# A minibinder along the terminal strands of a DUF4430 domain

The covered surface ran along the N-terminal and C-terminal strands of a DUF4430 domain-containing protein from Lactobacillaceae. The 88-residue binder laid its single strand between them, with three helices packed alongside. None of these binders was made or assayed, so all structures and binding effects are predictions.

Target: MFTIHRDISWRDNDTVFDVSKRYFQKNDIAYFSQPVNGYPYFNNISNLADSTGSRGWIYTVDCKQPTVPSSAVSVKGKSVVQWIYTAFAN

Starting binder: GMTLEEALEKAEKRIEKILDDLADEFAEAMNEGDGKRIRQLILKFAKKSAEAIMEVIEEYDDDEDPVFVQLIPADEVMEYIKEHVRKR

The predicted pose of the binder on its target:
């Protein structure tokens, strides 16, 4: 699914996690999240679950893959957030 | 100017062309069972997709500054390749 969607409801102090969660909610995309080291983390998007040693979700912002949880990255306008389900790169 | 719907359609067409341009490389890696190369191609597709979306955002002349979210499930990408290579 190569869906592109504008999140016109983003707010000051929104994180990548926050805008993604609202995007999933608005578009009826199933998701699950759990805290990892005190930060919310998506472990299942669109019924595609993280699989130990196999596949999982990574994210990028404007072609760059941050090294921190998505809940620690502030969002700004004219940004592209990607969630990519693929084999772990390690 | 371009409406948001027109911008989204333009971005989607560019993304489909990117995937079509990568289709032979994807198909070859899939036929060989080369999981590492498949992952590399997924990431290459993601990079080209983000660049295309950012170009469309710069052409979109509106006071609002949208945030775009794209989902790229690798299995769906590979299924798309199978369908389009098979039809060629």
């Amino acid at each position: 699914m190569f869906t592109i969607h504008r999140d016109i409801s983003w707010r000051d102090n929104d994180t990548v996690f926050d805008v993604s969660k609202r995007y999933f909610q608005k578009n009826d995309i199933a998701y699950f999240s759990q805290p990892v080291n005190g930060y919310p983390y998506f472990n299942n998007i669109s019924n595609l679950a993280d699989s130990t040693g196999s596949r999982g979700w990574i994210y990028t912002v404007d072609c760059k893959q941050p090294t921190v949880p998505s809940s620690a990255v502030s969002v700004k306008g004219k940004s592209v957030v990607q969630w990519i389900y693929t084999a772990f790169a390690n | 100017g371009m409406t948001l719907e027109e911008a989204l359609e333009k971005a989607e067409k560019r993304i489909e062309k990117i995937l079509d341009d990568l289709a032979d490389e994807f198909a070859e890696a899939m036929n060989e069972g080369d999981g590492k190369r498949i992952r590399q191609l997924i990431l290459k597709f993601a990079k080209k997709s983000a660049e295309a979306i950012m170009e469309v955002i710069e052409e979109y002349d509106d006071d609002e500054d949208p945030v775009f979210v794209q989902l790229i499930p690798a299995d769906e990408v590979m299924e798309y390749i199978k369908e389009h290579v098979r039809k060629r």

Each round applied swaps to the parent sequence, the best binder so far. Swaps always refer to the binder, and the contact partners named belong to the target.

## The loop, second helix and strand

Round 1 combined K36->R, D62->E and D65->N. Only D65 had steady contacts, a backbone hydrogen bond to target W10 and packing on G77 and K78. The score was essentially unchanged, and the parent sequence stayed. N65 kept just G77, suggesting that the other two contacts mattered little.

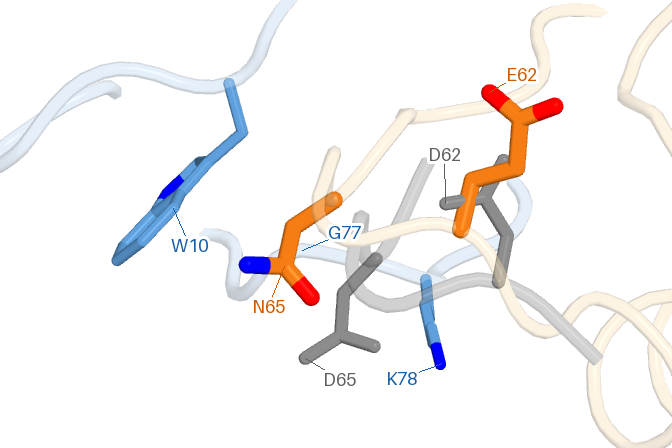
D65->N and D62->E with target W10, G77 and K78; old side chains are gray, new ones orange and target residues blue. In every panel, a dashed line is a polar contact in that particular model; some don't hold up in repeat predictions, and the text doesn't count them.

Round 2 tried A46->K, I57->V and D75->P. A46 had a backbone hydrogen bond to target Q82 and lay against I84, I57 touched K78, and D75 formed a salt bridge with R55. The variant was far inferior by the score. K46 touched T60 and I84 but lost the hydrogen bond, while V57 and P75 held no steady contacts. Crowding by lysine, the missing salt bridge or proline in a helix could each have contributed.

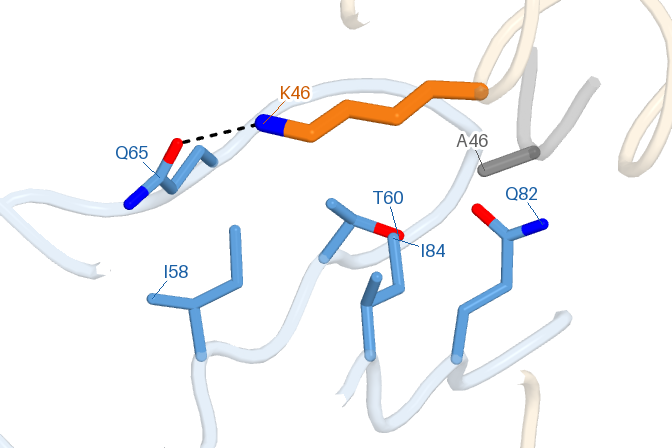
A46->K with target T60, Q82 and I84.

In round 3 came D65->K, Q70->H and L71->I. D65 lay by target W10, Q70 hydrogen-bonded to V81, Q82 and W83, and L71 sat among F24, I29, I45 and W83. The result was a tie. K65 touched only G77, H70 preserved the bonds, and I71 met F24 and W57, so this hydrophobic patch apparently accepted either shape.

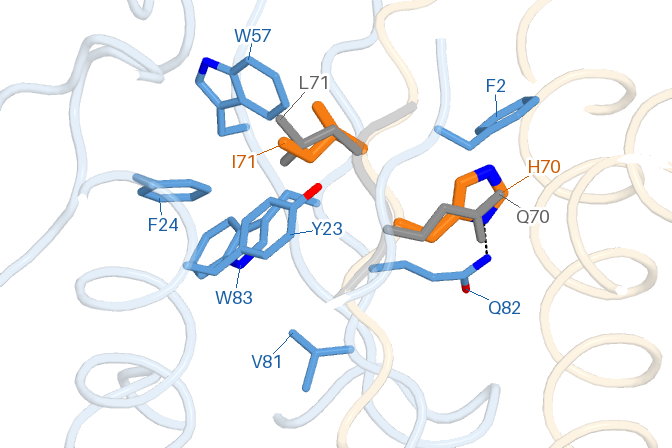
L71->I and Q70->H with target F24, W57, Q82 and W83.

## Around the target's N-terminal segment

Round 4 brought A11->W, L19->Q and V67->K. A11 grazed target I4, L19 covered F2, and V67 paired backbones with D7 while touching W10 and V75. By the score, this was inferior. W11 reached I4, but Q19 left F2, and K67 lost the D7 pairing as it settled against V19 and V75. A charge in that hydrophobic pocket was one plausible cost.

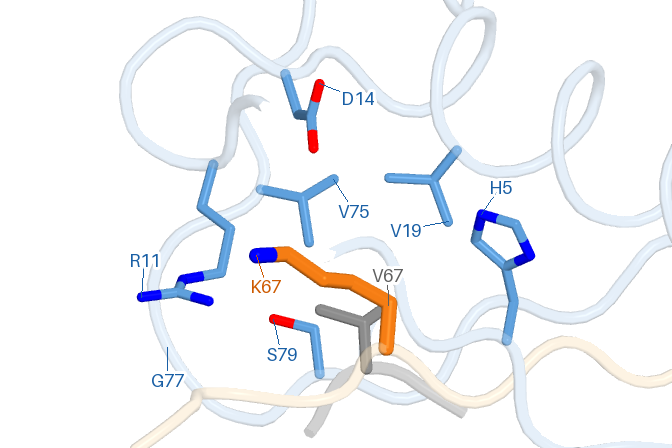
V67->K with target V19 and V75.

Round 5 changed only A11->H, at the fringe of target I4. It scored about level. H11 found no steady partner and binder I15 slipped off I4, apparently at little cost.

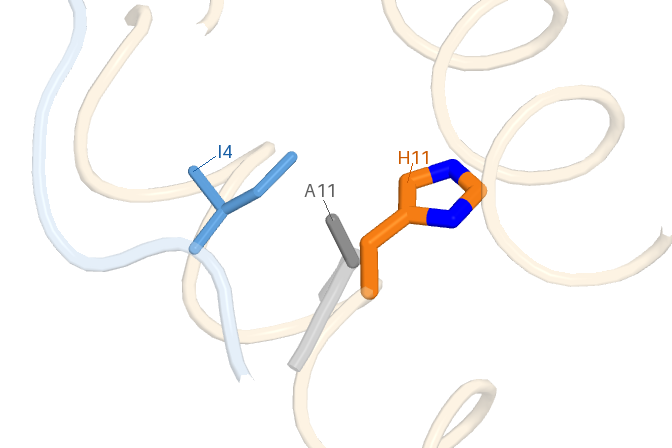
A11->H with target I4.

F45->L, in round 6, replaced a ring resting on target F2. The score hardly moved. Both L45 and binder Y80 lacked contact with F2, so that aromatic packing seemed dispensable.

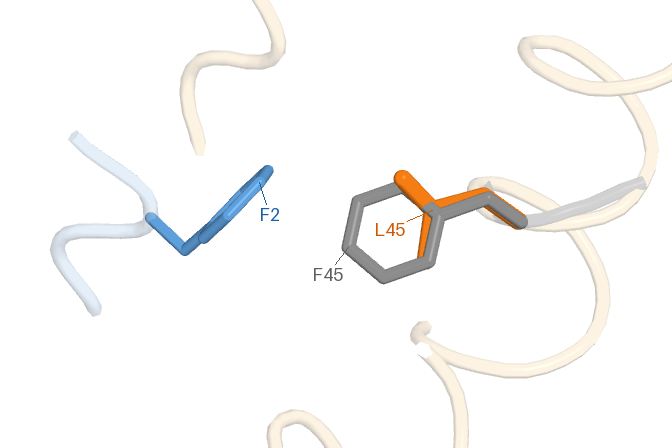
F45->L with target F2.

## The strand and the neighboring helices

Round 7 made V67->I, at the residue paired with target D7 and touching W10 and V75. It was neither superior nor inferior. I67 kept all this and added V19 and K76. Isoleucine, branched and hydrophobic like valine, probably suited both strand and pocket.

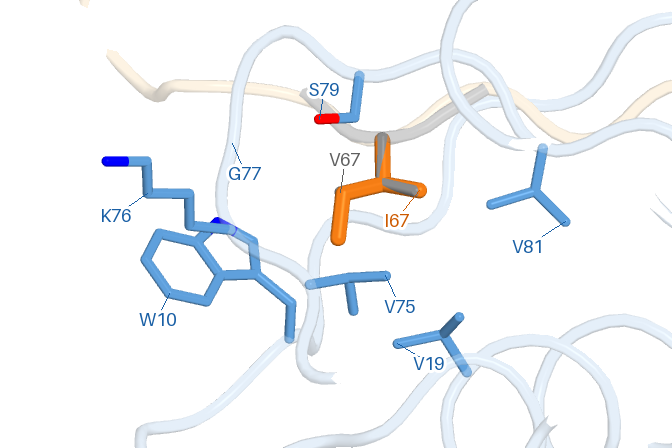
V67->I with target W10, V19, V75 and K76.

Round 8 grouped F68->I, I72->V and P73->Y. F68 paired with target S79 and V81 and touched I4, I72 paired with W83 and Y85 and touched I84, and P73 brushed M1, L48 and Y85. The scores were comparable. The pairing survived, I68 shifted to R6 and V80, and Y73 bonded to S46 and met L48 and W57. Binder L71 lost I29 and I45, perhaps offsetting those gains.

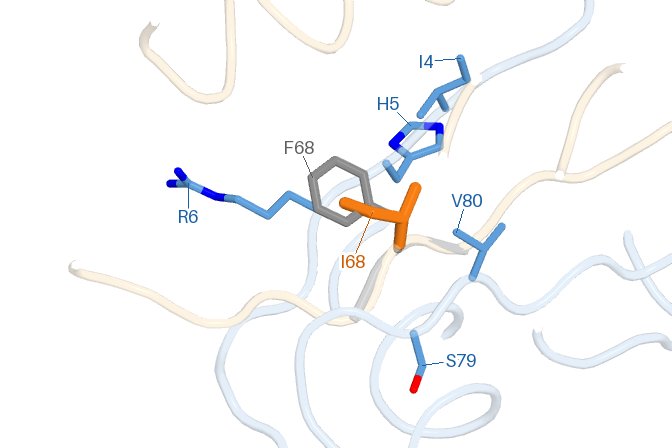
F68->I with target I4, R6 and V80.

For round 9 the swaps were D65->H, Q70->Y and M78->Q. D65 bonded to target W10 and Q70 to V81, Q82 and W83, while M78 skimmed R55. This came out inferior by the score. H65 kept only G77, and Y70 retained its bonds and added I4. The third helix lost some packing on M1 and F2, but the contacts offered no clear explanation.

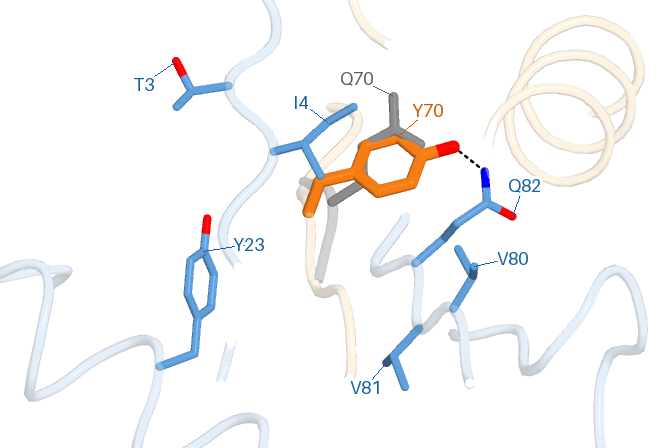
Q70->Y with target I4, V81 and Q82.

Round 10 altered the second helix with I42->S, E51->I and I53->V. I42 lightly touched target I84 and T86, E51 grazed C63, and I53 bridged I4 and V80. The score rated it far inferior. S42 had no steady contact, I51 still only grazed C63, and V53 lost I4. Shrinking two hydrophobic residues may have loosened both the interface and the binder's core.

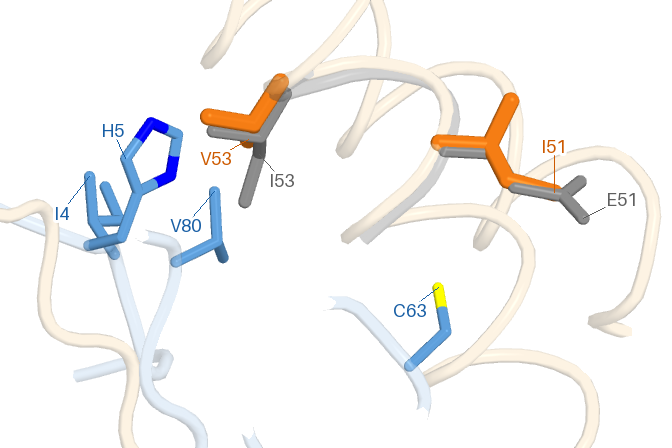
I53->V and E51->I with target I4, C63 and V80.

Round 11 tested R39->K, E51->L and F68->Y. R39 rested on target A87 and A89, E51 was just within reach of C63, and F68 lay on I4. It drew level with the parent sequence. K39 only brushed the target's tail, L51 packed against C63, and Y68 kept its pairing and I4 while adding R6, seemingly a conservative exchange.

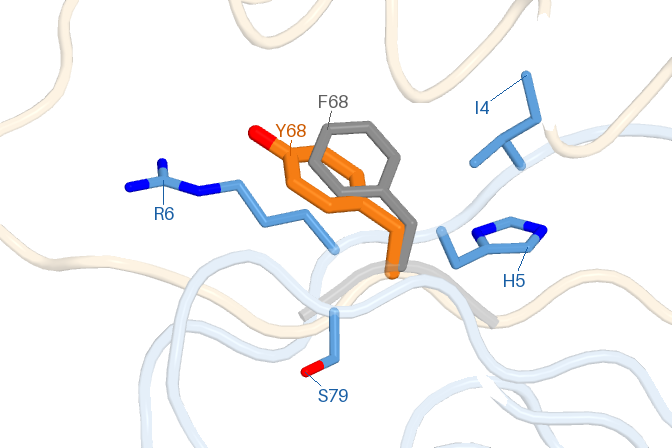
F68->Y with target I4 and R6.

In round 12, E12->M, R39->H and I57->Q replaced residues that grazed target I4, lay on A87 and A89, and touched K78, respectively. No real difference emerged. M12 packed on I4, H39 hydrogen-bonded to T86 and the A87 backbone, and Q57 kept K78. These sites appeared permissive.

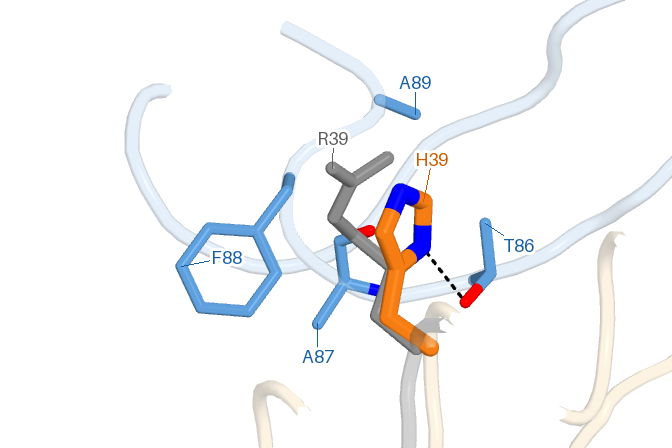
R39->H with target T86, A87 and F88.

Round 13 introduced I57->E, V67->E and F68->R. I57 had touched target K78, V67 had met D7, W10 and V75, and F68 had covered I4. The design was far inferior by the score. E57 kept K78, R68 traded I4 for V80, and E67 lay among I8, W10 and V19 without the D7 pairing. Lysine had lost that pairing too, suggesting that position 67 disliked either charge, though neither was tried alone.

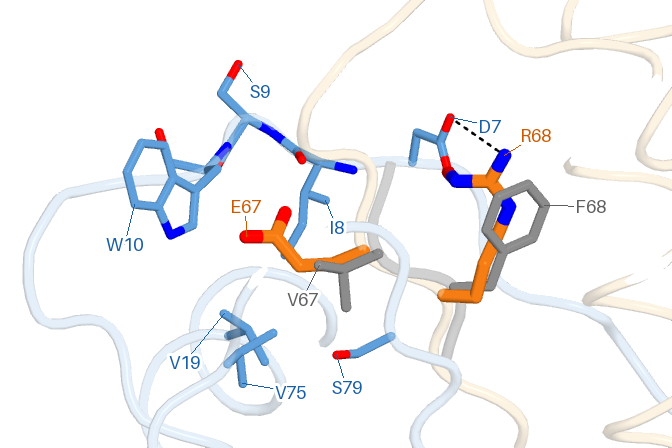
V67->E and F68->R with target D7, I8, W10 and V19.

## The helix ends and the middle of the strand

Round 14 made the single swap L4->P, where leucine leaned on target R6. It was superior by the score and became the parent sequence. P4 still touched R6, while binder D62 gained a salt bridge to R6, V69 reached V81 and L71 reached W57. Proline often suits the first turn of a helix, and its compact ring may have let R6 approach the acidic loop.

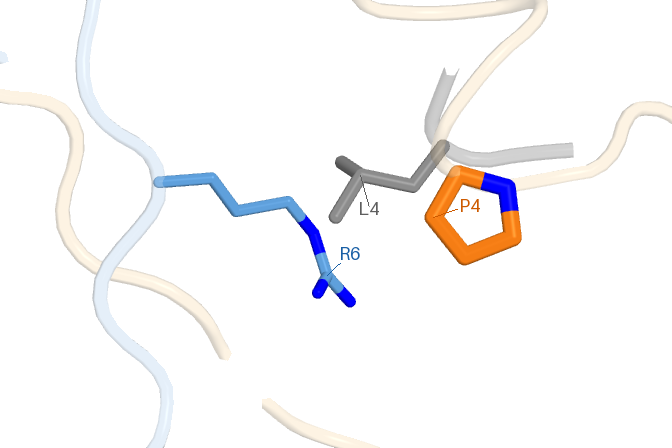
L4->P with target R6.

Round 15 took K36->R by itself, at a lysine barely reaching target N90. The score held steady. R36 had no lasting contact, as might be expected at the interface's rim.

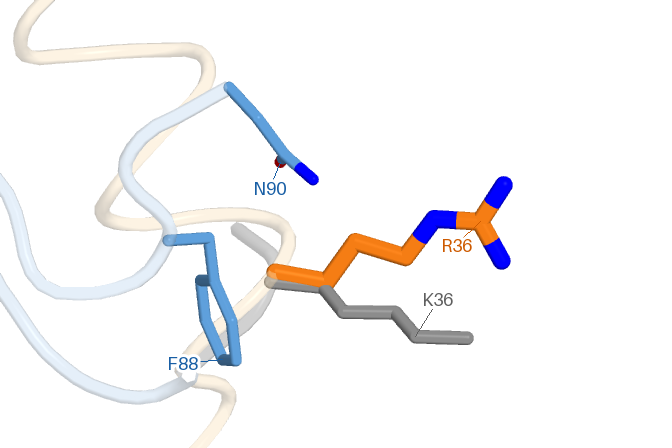
K36->R with target F88 and N90.

Round 16 joined E16->K, K36->R and V69->F. E16 had no steady partner, K36 skimmed target N90, and V69 paired with H5 and touched Y23 and V81. The score found this superior, and all three swaps entered the parent sequence. F69 kept its contacts and added packing on H5, D7, V19 and S20. K16 reached F2, binder E12 engaged F2, T3 and I4, and R36 stayed marginal. The ring plausibly filled space that valine had left, but its contribution was not separated from that of K16.

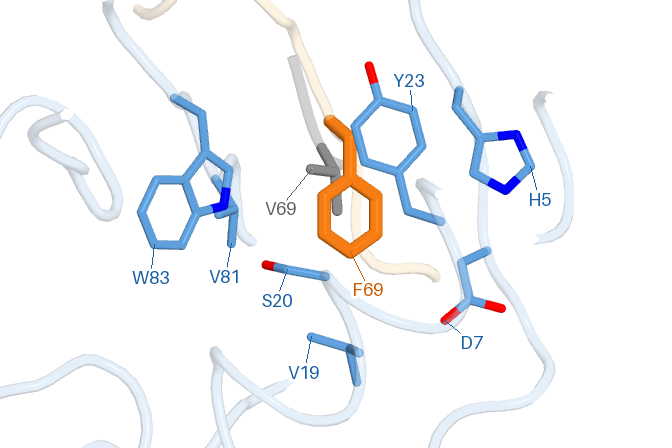
V69->F with target H5, D7, V19, S20, Y23 and V81.

## The target's tail and the binder's loop

Round 17 applied R39->W, S49->L and D62->E. R39 now lay on target F88 and A89, S49 grazed Q82, and D62 formed the R6 salt bridge. By the score, the variant was far inferior. W39 moved to T86 and F88, L49 still grazed Q82, and E62 kept the bridge. Binder P4 lost R6, and E12 lost F2 and T3. Added bulk may have shifted the helices, though the contacts singled out no swap.

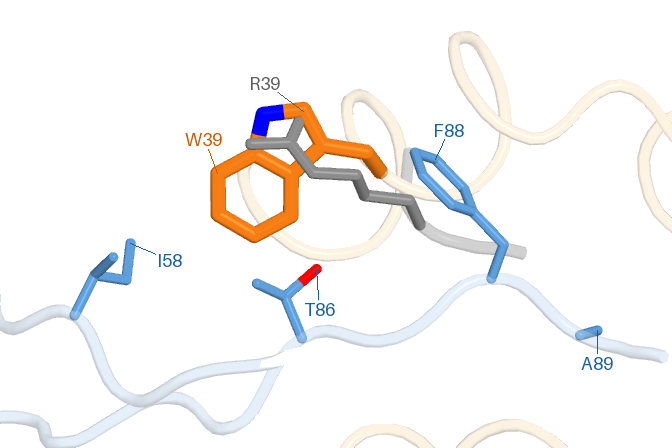
R39->W with target T86, F88 and A89.

Round 18 carried R39->F, D65->N and A74->Q. R39 touched target F88 and A89, D65 met W10 and G77, and A74 paired with Y85. The outcome was about even. N65 kept its contacts, and Q74 added hydrogen bonds to T86 and A87. F39 met the same residues as tryptophan had, so an aromatic ring there seemed tolerable in itself.

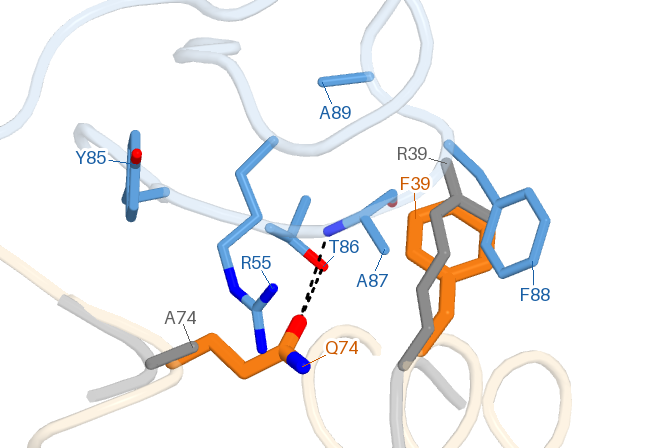
R39->F and A74->Q with target Y85, T86, A87 and F88.

Round 19 comprised E64->L, D65->F and V77->I. E64 formed a salt bridge with target R6 and touched I8, D65 met W10 and G77, and V77 lay on M1. This proved inferior by the score. F65 and I77 preserved their contacts, but L64 kept only I8, and binder D62 also lost its bridge. Leaving R6 without those acidic partners was the likely cost.

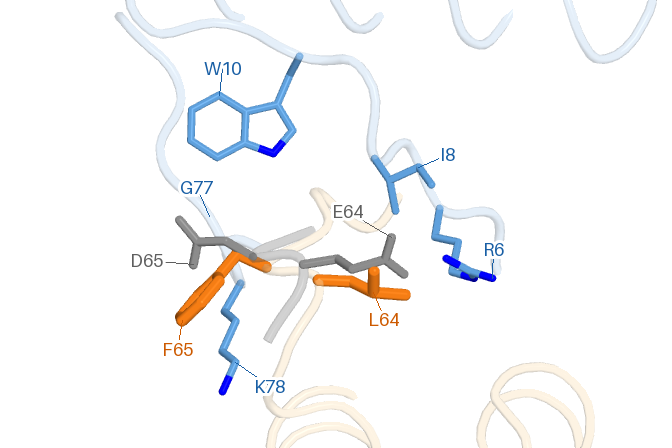
D65->F and E64->L with target R6, I8, W10 and G77.

## What the target wants

The best design came from round 16 and carried L4->P, E16->K, K36->R and V69->F. It was superior to the start by the score, with a confidently predicted interface.

Best binder: GMTPEEALEKAEKRIKKILDDLADEFAEAMNEGDGRRIRQLILKFAKKSAEAIMEVIEEYDDDEDPVFFQLIPADEVMEYIKEHVRKR

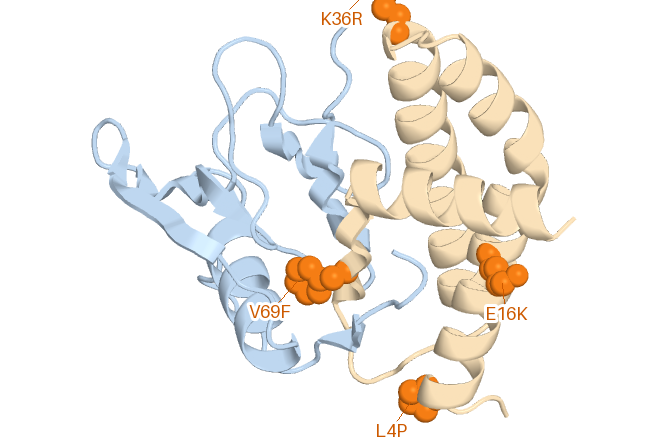
The whole complex, with the target pale blue, the binder pale orange and side chains differing from the start as orange spheres.

The predictions favored a binder strand, spanning roughly positions 66 to 74, that paired backbones with target H5 and D7 on one side and K78 to Y85 on the other. Its preferred side chains were valine or isoleucine at 67, an uncharged hydrophobic or aromatic residue at 68, phenylalanine at 69, and leucine or isoleucine at 71.

Around the strand, the models favored proline at 4, acids at 62 and 64 facing target R6, and first-helix packing over F2 and I4. Binder positions 36, 39 and 65 were fairly forgiving.

The changes to avoid were charges at 67 or 68, loss of the acid at 64, larger residues at 46 or 49, smaller ones at 42 or 53, and proline at 75. Each was tried only alongside other swaps, so these predicted penalties belonged to the combinations.